# Mutating an antibody Fv against a DUF2442 domain-containing protein

The site on this DUF2442 domain-containing protein posed a problem of mixed chemistry. A run of acidic residues along a strand lay near basic helical side chains, while the surrounding loops offered hydrophobic patches. A binder had to accommodate both kinds of charge and compensate for the water displaced from any polar group it buried. All structures and outcomes here were model predictions, and experiments might show different effects on binding.

Target sequence: MRAKEIINNQKEPLIFYKYQPRVLSLECSKQEITACLDDGRKLSIPTTWFTRLRKATLKQLKNYRILPDAYHIHWPELDEDISLRVFTDGLESGCC

Starting Fv: VH: EVKLLESGPGLVQPSQTLSLTCTVSGFSLDYYSVSWVRQPPGKGLEWIAAILSNGKENYNSALKSRLSINRDTSKSQVFLKMNSLQTEDTAIYFCTRKEDSSPFYYWGPGTMVTVSS VL: DIQMTQSPPSLSASLGDKVTITCQASQDIFIELAWYQQKPGKAPRQLIRYASILFLGTPSRFSGSGSGRDFSFSISNVASEDIASYYCLQYDDGYTFGAGTKLEIK

Binder residues carry the prefix H: (heavy chain) or L: (light chain), and unprefixed residues belong to the target. Numbering is sequential along each chain and follows no antibody scheme. A script chose the mutations, applying them to the best design so far, called the incumbent.

## H:Y32E

H:Y32E, in CDR-H1, was computed to be unfavorable relative to the starting design. The tyrosine had rested against Leu67 and Asp81, whereas the mutant could not be placed reliably. Glutamate probably sacrificed that packing while bringing a negative charge toward Asp81.

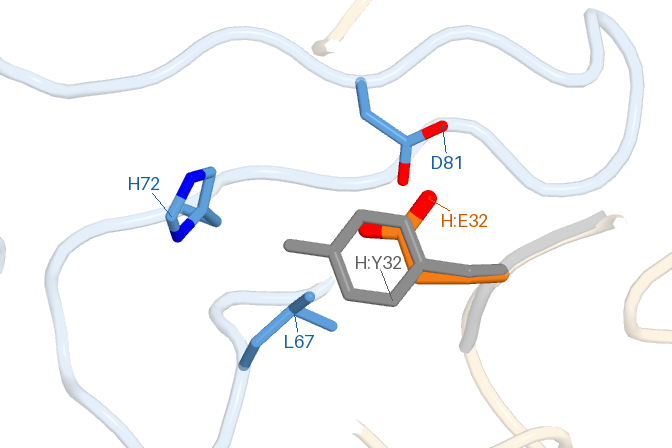
H:Y32E laid onto the earlier pose near Leu67, His72 and Asp81, with the old side chain gray, the new one orange and target residues blue. The close-ups each come from a single predicted structure, whose polar contacts are dashed; the discussion ignores those that don't recur across predictions.

## L:Y95D

The CDR-L3 mutation L:Y95D was also computed to be unfavorable. The tyrosine had only grazed Arg52, and no dependable pose emerged with aspartate. So slight a contact did not explain the loss.

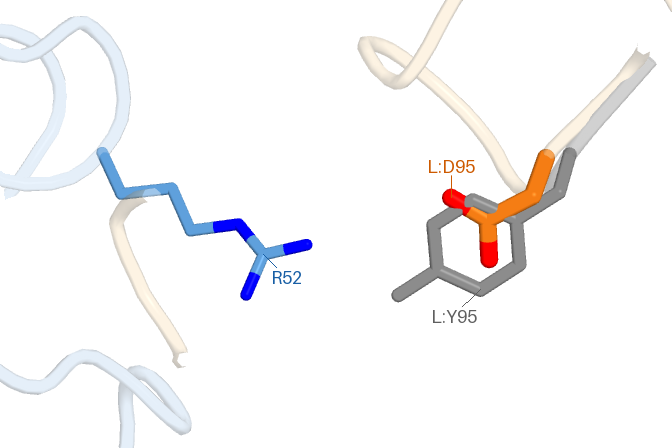
L:Y95D superimposed on the earlier pose beside Arg52.

## H:Y31L

H:Y31L was computed to be an unfavorable change to CDR-H1. The original ring had lain against Arg65, Leu67 and Pro68. The mutant's placement was uncertain, but leucine may have covered this patch less well than a broad, flat ring.

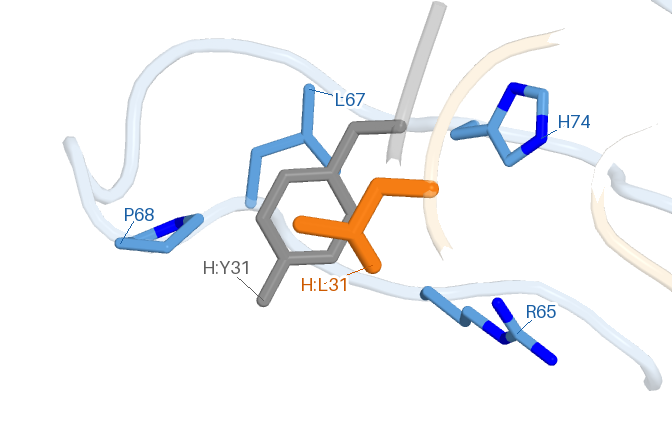
H:Y31L with Arg65, Leu67, Pro68 and His74.

## H:Y31F, H:K98Y, H:S101K and L:R49Y

Together, H:Y31F, H:K98Y, H:S101K and L:R49Y were computed to be unfavorable. In CDR-H3, H:Lys98 had hydrogen-bonded to the Asp79 backbone and H:Ser101 to Glu80, while framework residue L:Arg49 had bonded to the Leu91 backbone. All these bonds were put at risk, but no trustworthy pose resulted and no single mutation could be blamed.

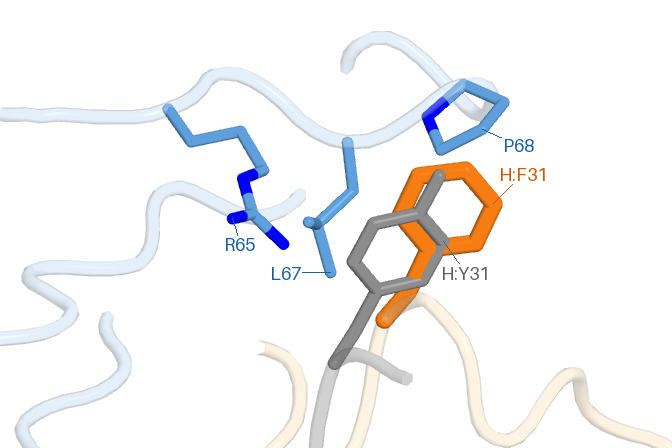
H:Y31F from the combined mutant, with Arg65, Leu67 and Pro68.

## H:S101G

H:S101G was computed to be strongly favorable, and this mutant became the incumbent. Serine had packed against Phe50, hydrogen-bonded to Glu80 and paired its backbone with that of Asp81. Glycine merely brushed Phe50 and Glu80.

Elsewhere, H:Asp100 gained a salt bridge to Arg85, H:Tyr31 packed against His74 and L:Ile31 met Thr51, although H:Asp30 lost its backbone bond to Arg65. Glycine's small size and backbone freedom may have let CDR-H3 settle in a way that served the wider interface.

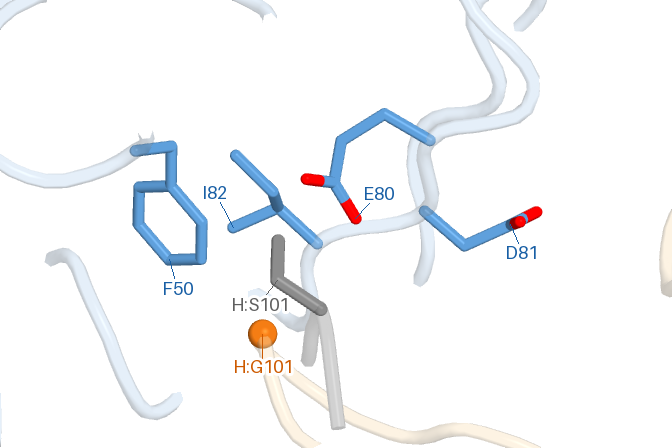
H:S101G with Phe50, Glu80, Asp81 and Ile82.

## H:Y31F

Made alone on the new incumbent, H:Y31F was computed to be neutral and was not retained. Phenylalanine preserved the packing against Arg65, Leu67, Pro68 and His74, along with the backbone bond to His74, and H:Asp100 gained a backbone bond to Asp81. The tyrosine hydroxyl therefore appeared dispensable.

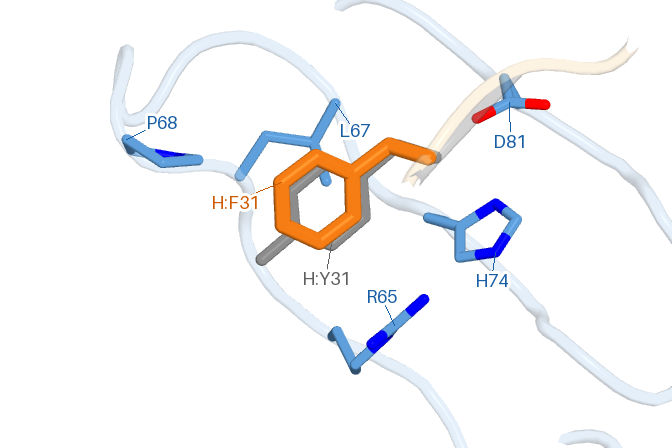
H:Y31F among Arg65, Leu67, Pro68, His74 and Asp81.

## L:L56E

In CDR-L2, L:L56E was computed to be unfavorable. Leucine's packing against Arg85 gave way to a salt bridge, and H:Tyr31 stopped packing against His74. The new ion pair may not have repaid the cost of stripping water from its charges.

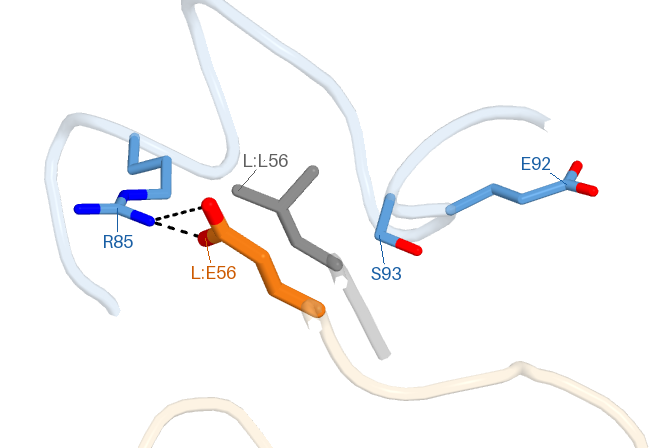
L:L56E near Arg85, Glu92 and Ser93.

## H:S53Y

The effect of H:S53Y, in CDR-H2, was computed to be unfavorable. Serine's hydrogen bond to His74 was replaced by glancing contacts with His74, Trp75 and Pro76. H:Tyr32 and H:Lys98 gained polar interactions, but H:Tyr31, H:Tyr32 and L:Ile31 lost packing, suggesting that the bulky ring disturbed the fit.

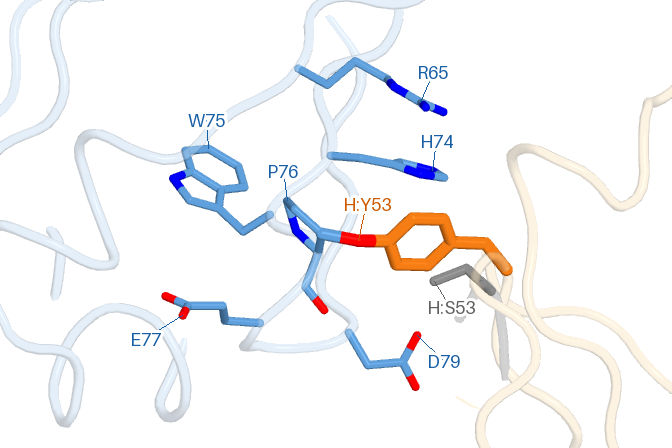
H:S53Y with nearby residues including His74, Trp75 and Pro76.

## H:L52I

At the adjacent position, H:L52I was computed to be neutral, leaving the incumbent unchanged. Isoleucine packed against Asp79, which leucine had scarcely reached. However, L:Phe30, L:Ile31 and L:Tyr50 lost their packing against Thr51, possibly cancelling the local gain.

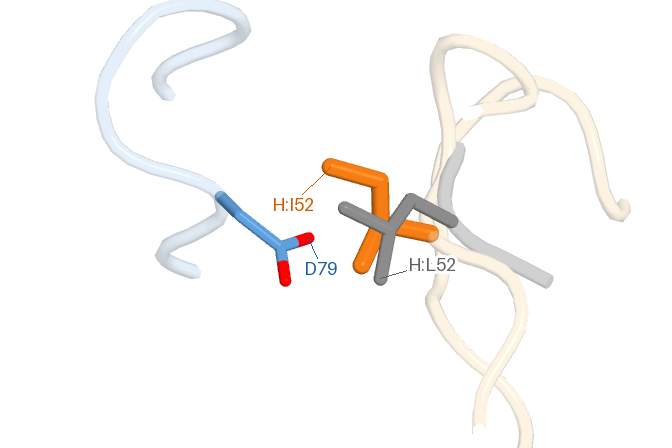
H:L52I beside Asp79.

## H:Y32V

H:Y32V was computed to be unfavorable. Valine kept the contact with Asp81 but lost Leu67, and L:Ile31 parted from Thr51. The shorter side chain apparently could not span the surface that tyrosine had covered.

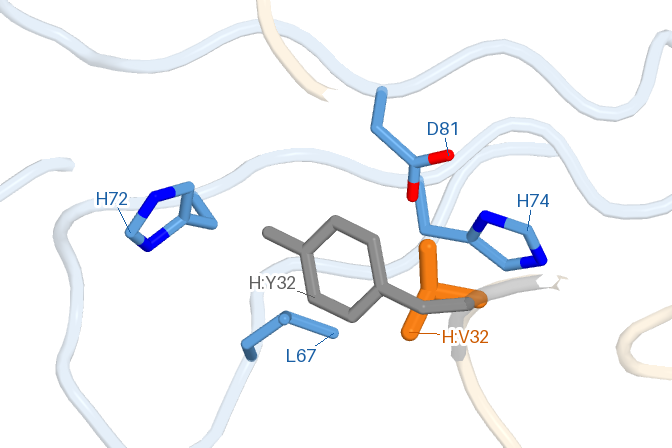
H:Y32V with Leu67, His72, His74 and Asp81.

## H:Y31Q, H:D100Y, L:R49Y and L:L56E

The combination of H:Y31Q, H:D100Y, L:R49Y and L:L56E was computed to be neutral and was not carried forward. The Fv adopted a different pose. Whereas H:Asp100 had engaged Ser83, Arg85 and Val86, H:Tyr100 lay against Leu67 and His72. H:Gln31 only skimmed the target, and neither new light-chain residue held a steady contact. The tie thus said little about these mutations in the original pose.

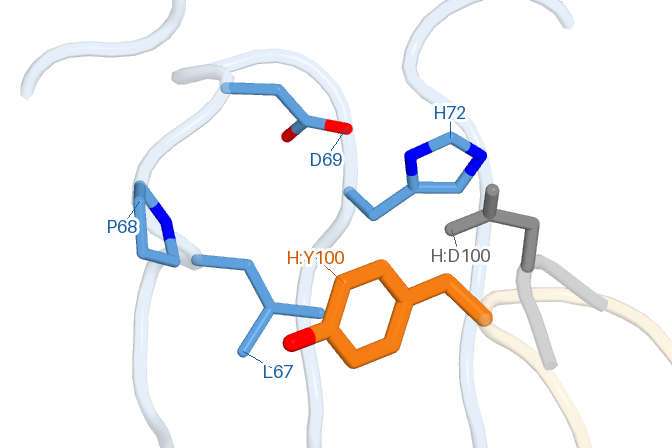
H:D100Y near Leu67, Pro68, Asp69 and His72, with the old binder laid onto the new pose.

## H:Y31W, H:S53E, H:G101Q and L:Y50F

The mutant carrying H:Y31W, H:S53E, H:G101Q and L:Y50F was computed to be strongly unfavorable, and its pose was unresolved. It enlarged residues that had contacted His74, restored a side chain near Phe50 and Glu80, and removed a hydroxyl near Thr51. Crowding was a plausible cause, but the contributions could not be separated.

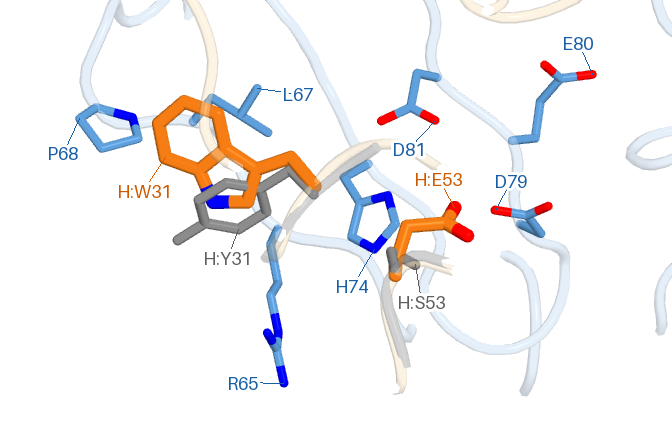
H:Y31W and H:S53E laid onto the earlier pose, near residues including Arg65, Leu67, His74 and Asp79.

## L:D92N

L:D92N, in CDR-L3, was computed to be strongly favorable and joined H:S101G in the incumbent. Both the outgoing aspartate and the asparagine made only marginal contact with Lys55, but L:Glu32 gained a salt bridge to that lysine. Removing one carboxylate may have relieved repulsion between the binder's acids and allowed the other to pair better.

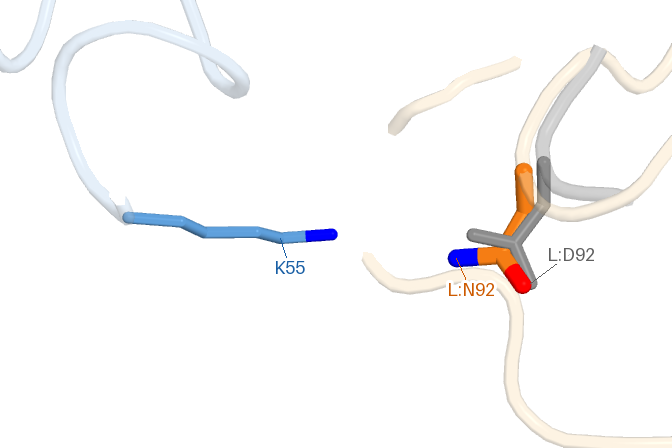
L:D92N beside Lys55.

## L:Y50F

On its own, L:Y50F in CDR-L2 was computed to be strongly unfavorable. Tyrosine had packed against Phe50 and Thr51 and hydrogen-bonded to the Thr51 backbone. Phenylalanine lay against Phe50 and Leu91 without that bond, and L:Phe30 and L:Ile31 also lost Thr51. The hydroxyl seemed to anchor this part of the light chain.

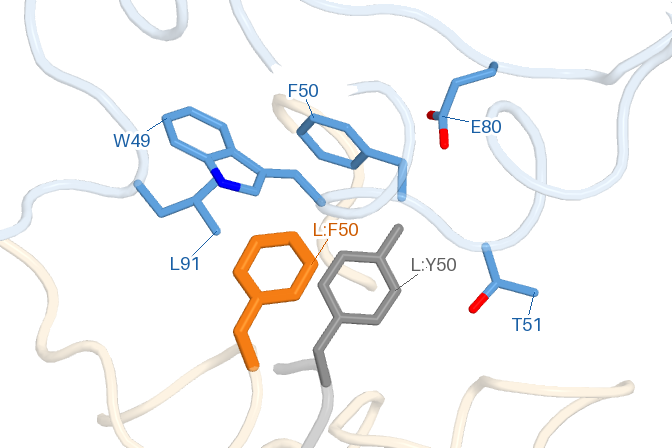
L:Y50F with Trp49, Phe50, Thr51, Glu80 and Leu91.

## H:Y32H

H:Y32H was computed to be unfavorable. Histidine retained Leu67 and Asp81 and added His72, so its own contacts did not explain the result. The loss of packing between H:Tyr31 and His74 may have contributed.

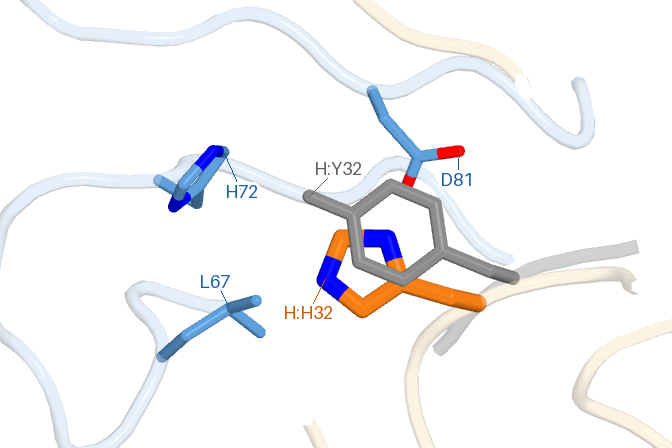
H:Y32H with Leu67, His72 and Asp81.

## H:L52W, H:N54T, L:I31R and L:E32D

As a group, H:L52W, H:N54T, L:I31R and L:E32D were computed to be favorable, and all entered the incumbent. In CDR-H2, H:Trp52 covered Leu78 and Asp79 and H:Thr54 reached Pro76, where their predecessors had made little or no contact. In CDR-L1, L:Arg31 gave up isoleucine's contact with Thr51, while L:Asp32 kept the hydrogen bond to Thr51 and paired with Arg54 instead of Lys55.

H:Lys98 also switched its salt bridge from Asp79 to Glu80, and H:Gly101 gained a backbone bond to Asp81. H:Tyr31 again lost its packing against His74, so that contact was evidently not essential. Broader CDR-H2 packing may have helped, although no mutation was tested in isolation.

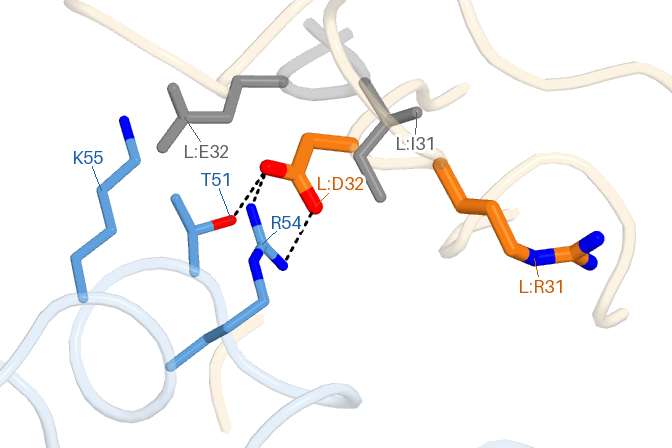
L:E32D and L:I31R with Thr51, Arg54 and Lys55.

## H:Y105Q

The CDR-H3 mutation H:Y105Q was computed to be neutral and was not kept. Glutamine still lay against Cys95 but lacked tyrosine's hydrogen bond to its backbone, which suggested that this bond contributed little.

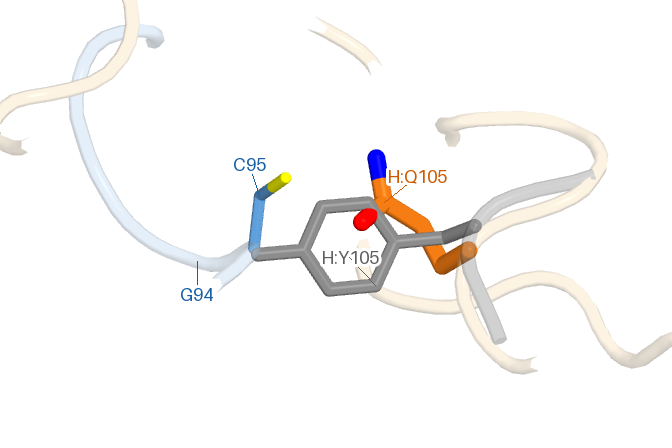
H:Y105Q beside Gly94 and Cys95.

## H:Y32K, H:D100A, L:D32S and L:Y91R

In combination, H:Y32K, H:D100A, L:D32S and L:Y91R were computed to be strongly unfavorable. H:Lys32 hardly reached Asp81, H:Ala100 exchanged hydrogen bonds to Ser83 for packing against Asp81 and Ile82, and L:Ser32 lost the bridge to Arg54. In CDR-L3, L:Arg91 paired with Glu80 but approached the like charge of Arg52, while H:Lys98 moved back to Asp79. Any of these changes could have contributed.

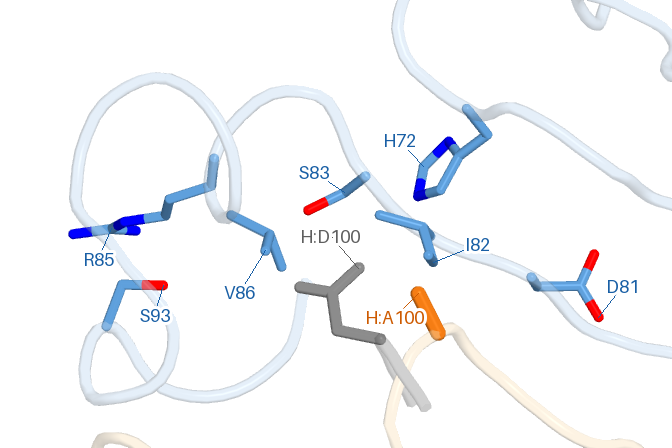
H:D100A with nearby residues including Asp81, Ile82, Ser83 and Arg85.

## The resulting design and the preferences of the site

The best design carried H:L52W, H:N54T, H:S101G, L:I31R, L:E32D and L:D92N. It was computed to be far more favorable than the start, and its interface was predicted with confidence.

Final Fv: VH: EVKLLESGPGLVQPSQTLSLTCTVSGFSLDYYSVSWVRQPPGKGLEWIAAIWSTGKENYNSALKSRLSINRDTSKSQVFLKMNSLQTEDTAIYFCTRKEDGSPFYYWGPGTMVTVSS VL: DIQMTQSPPSLSASLGDKVTITCQASQDIFRDLAWYQQKPGKAPRQLIRYASILFLGTPSRFSGSGSGRDFSFSISNVASEDIASYYCLQYNDGYTFGAGTKLEIK

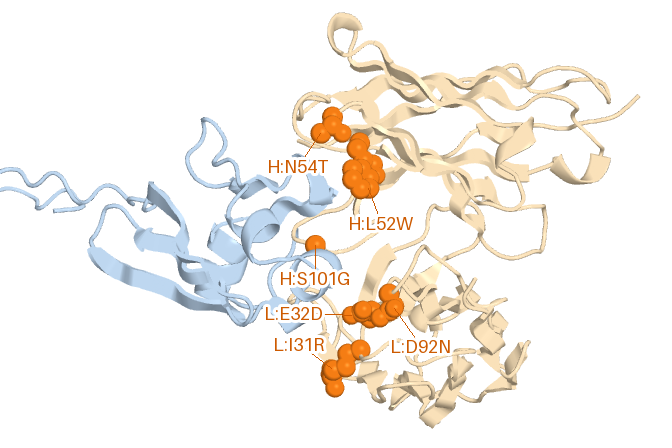
The whole final complex, with the target pale blue, the binder pale orange and side chains that differ from the start as orange spheres.

On the heavy chain, the predictions favored an aromatic ring at H:31, either tyrosine or phenylalanine, over Leu67 and Pro68, and tyrosine at H:32 against Asp81. They also favored a small hydrogen-bonding residue at H:53 beside His74 and glycine at H:101 against the acidic strand. H:Ser33, H:Lys98 and H:Asp100 supplied modelled polar contacts to Asp79, Glu80 and Ser83, although none was tested alone. Tryptophan at H:52 and threonine at H:54 were supported only as part of a group.

On the light chain, the predictions favored tyrosine at L:50, where it could bond to the target backbone (at Thr48 in the final model), and neutral asparagine at L:92 beside Lys55. An acidic residue at L:32 engaged the basic helix, while L:Arg49 and L:Ile53 covered Leu91.

The predictions argued against removing the L:Tyr50 hydroxyl, replacing H:Tyr32, adding bulk at H:53 or H:101, placing leucine at H:31, or introducing acids at L:56 or L:95. A nearby opposite charge did not reliably make a mutation favorable, and the largest predicted gains came from small changes that appeared to improve the contacts of other residues.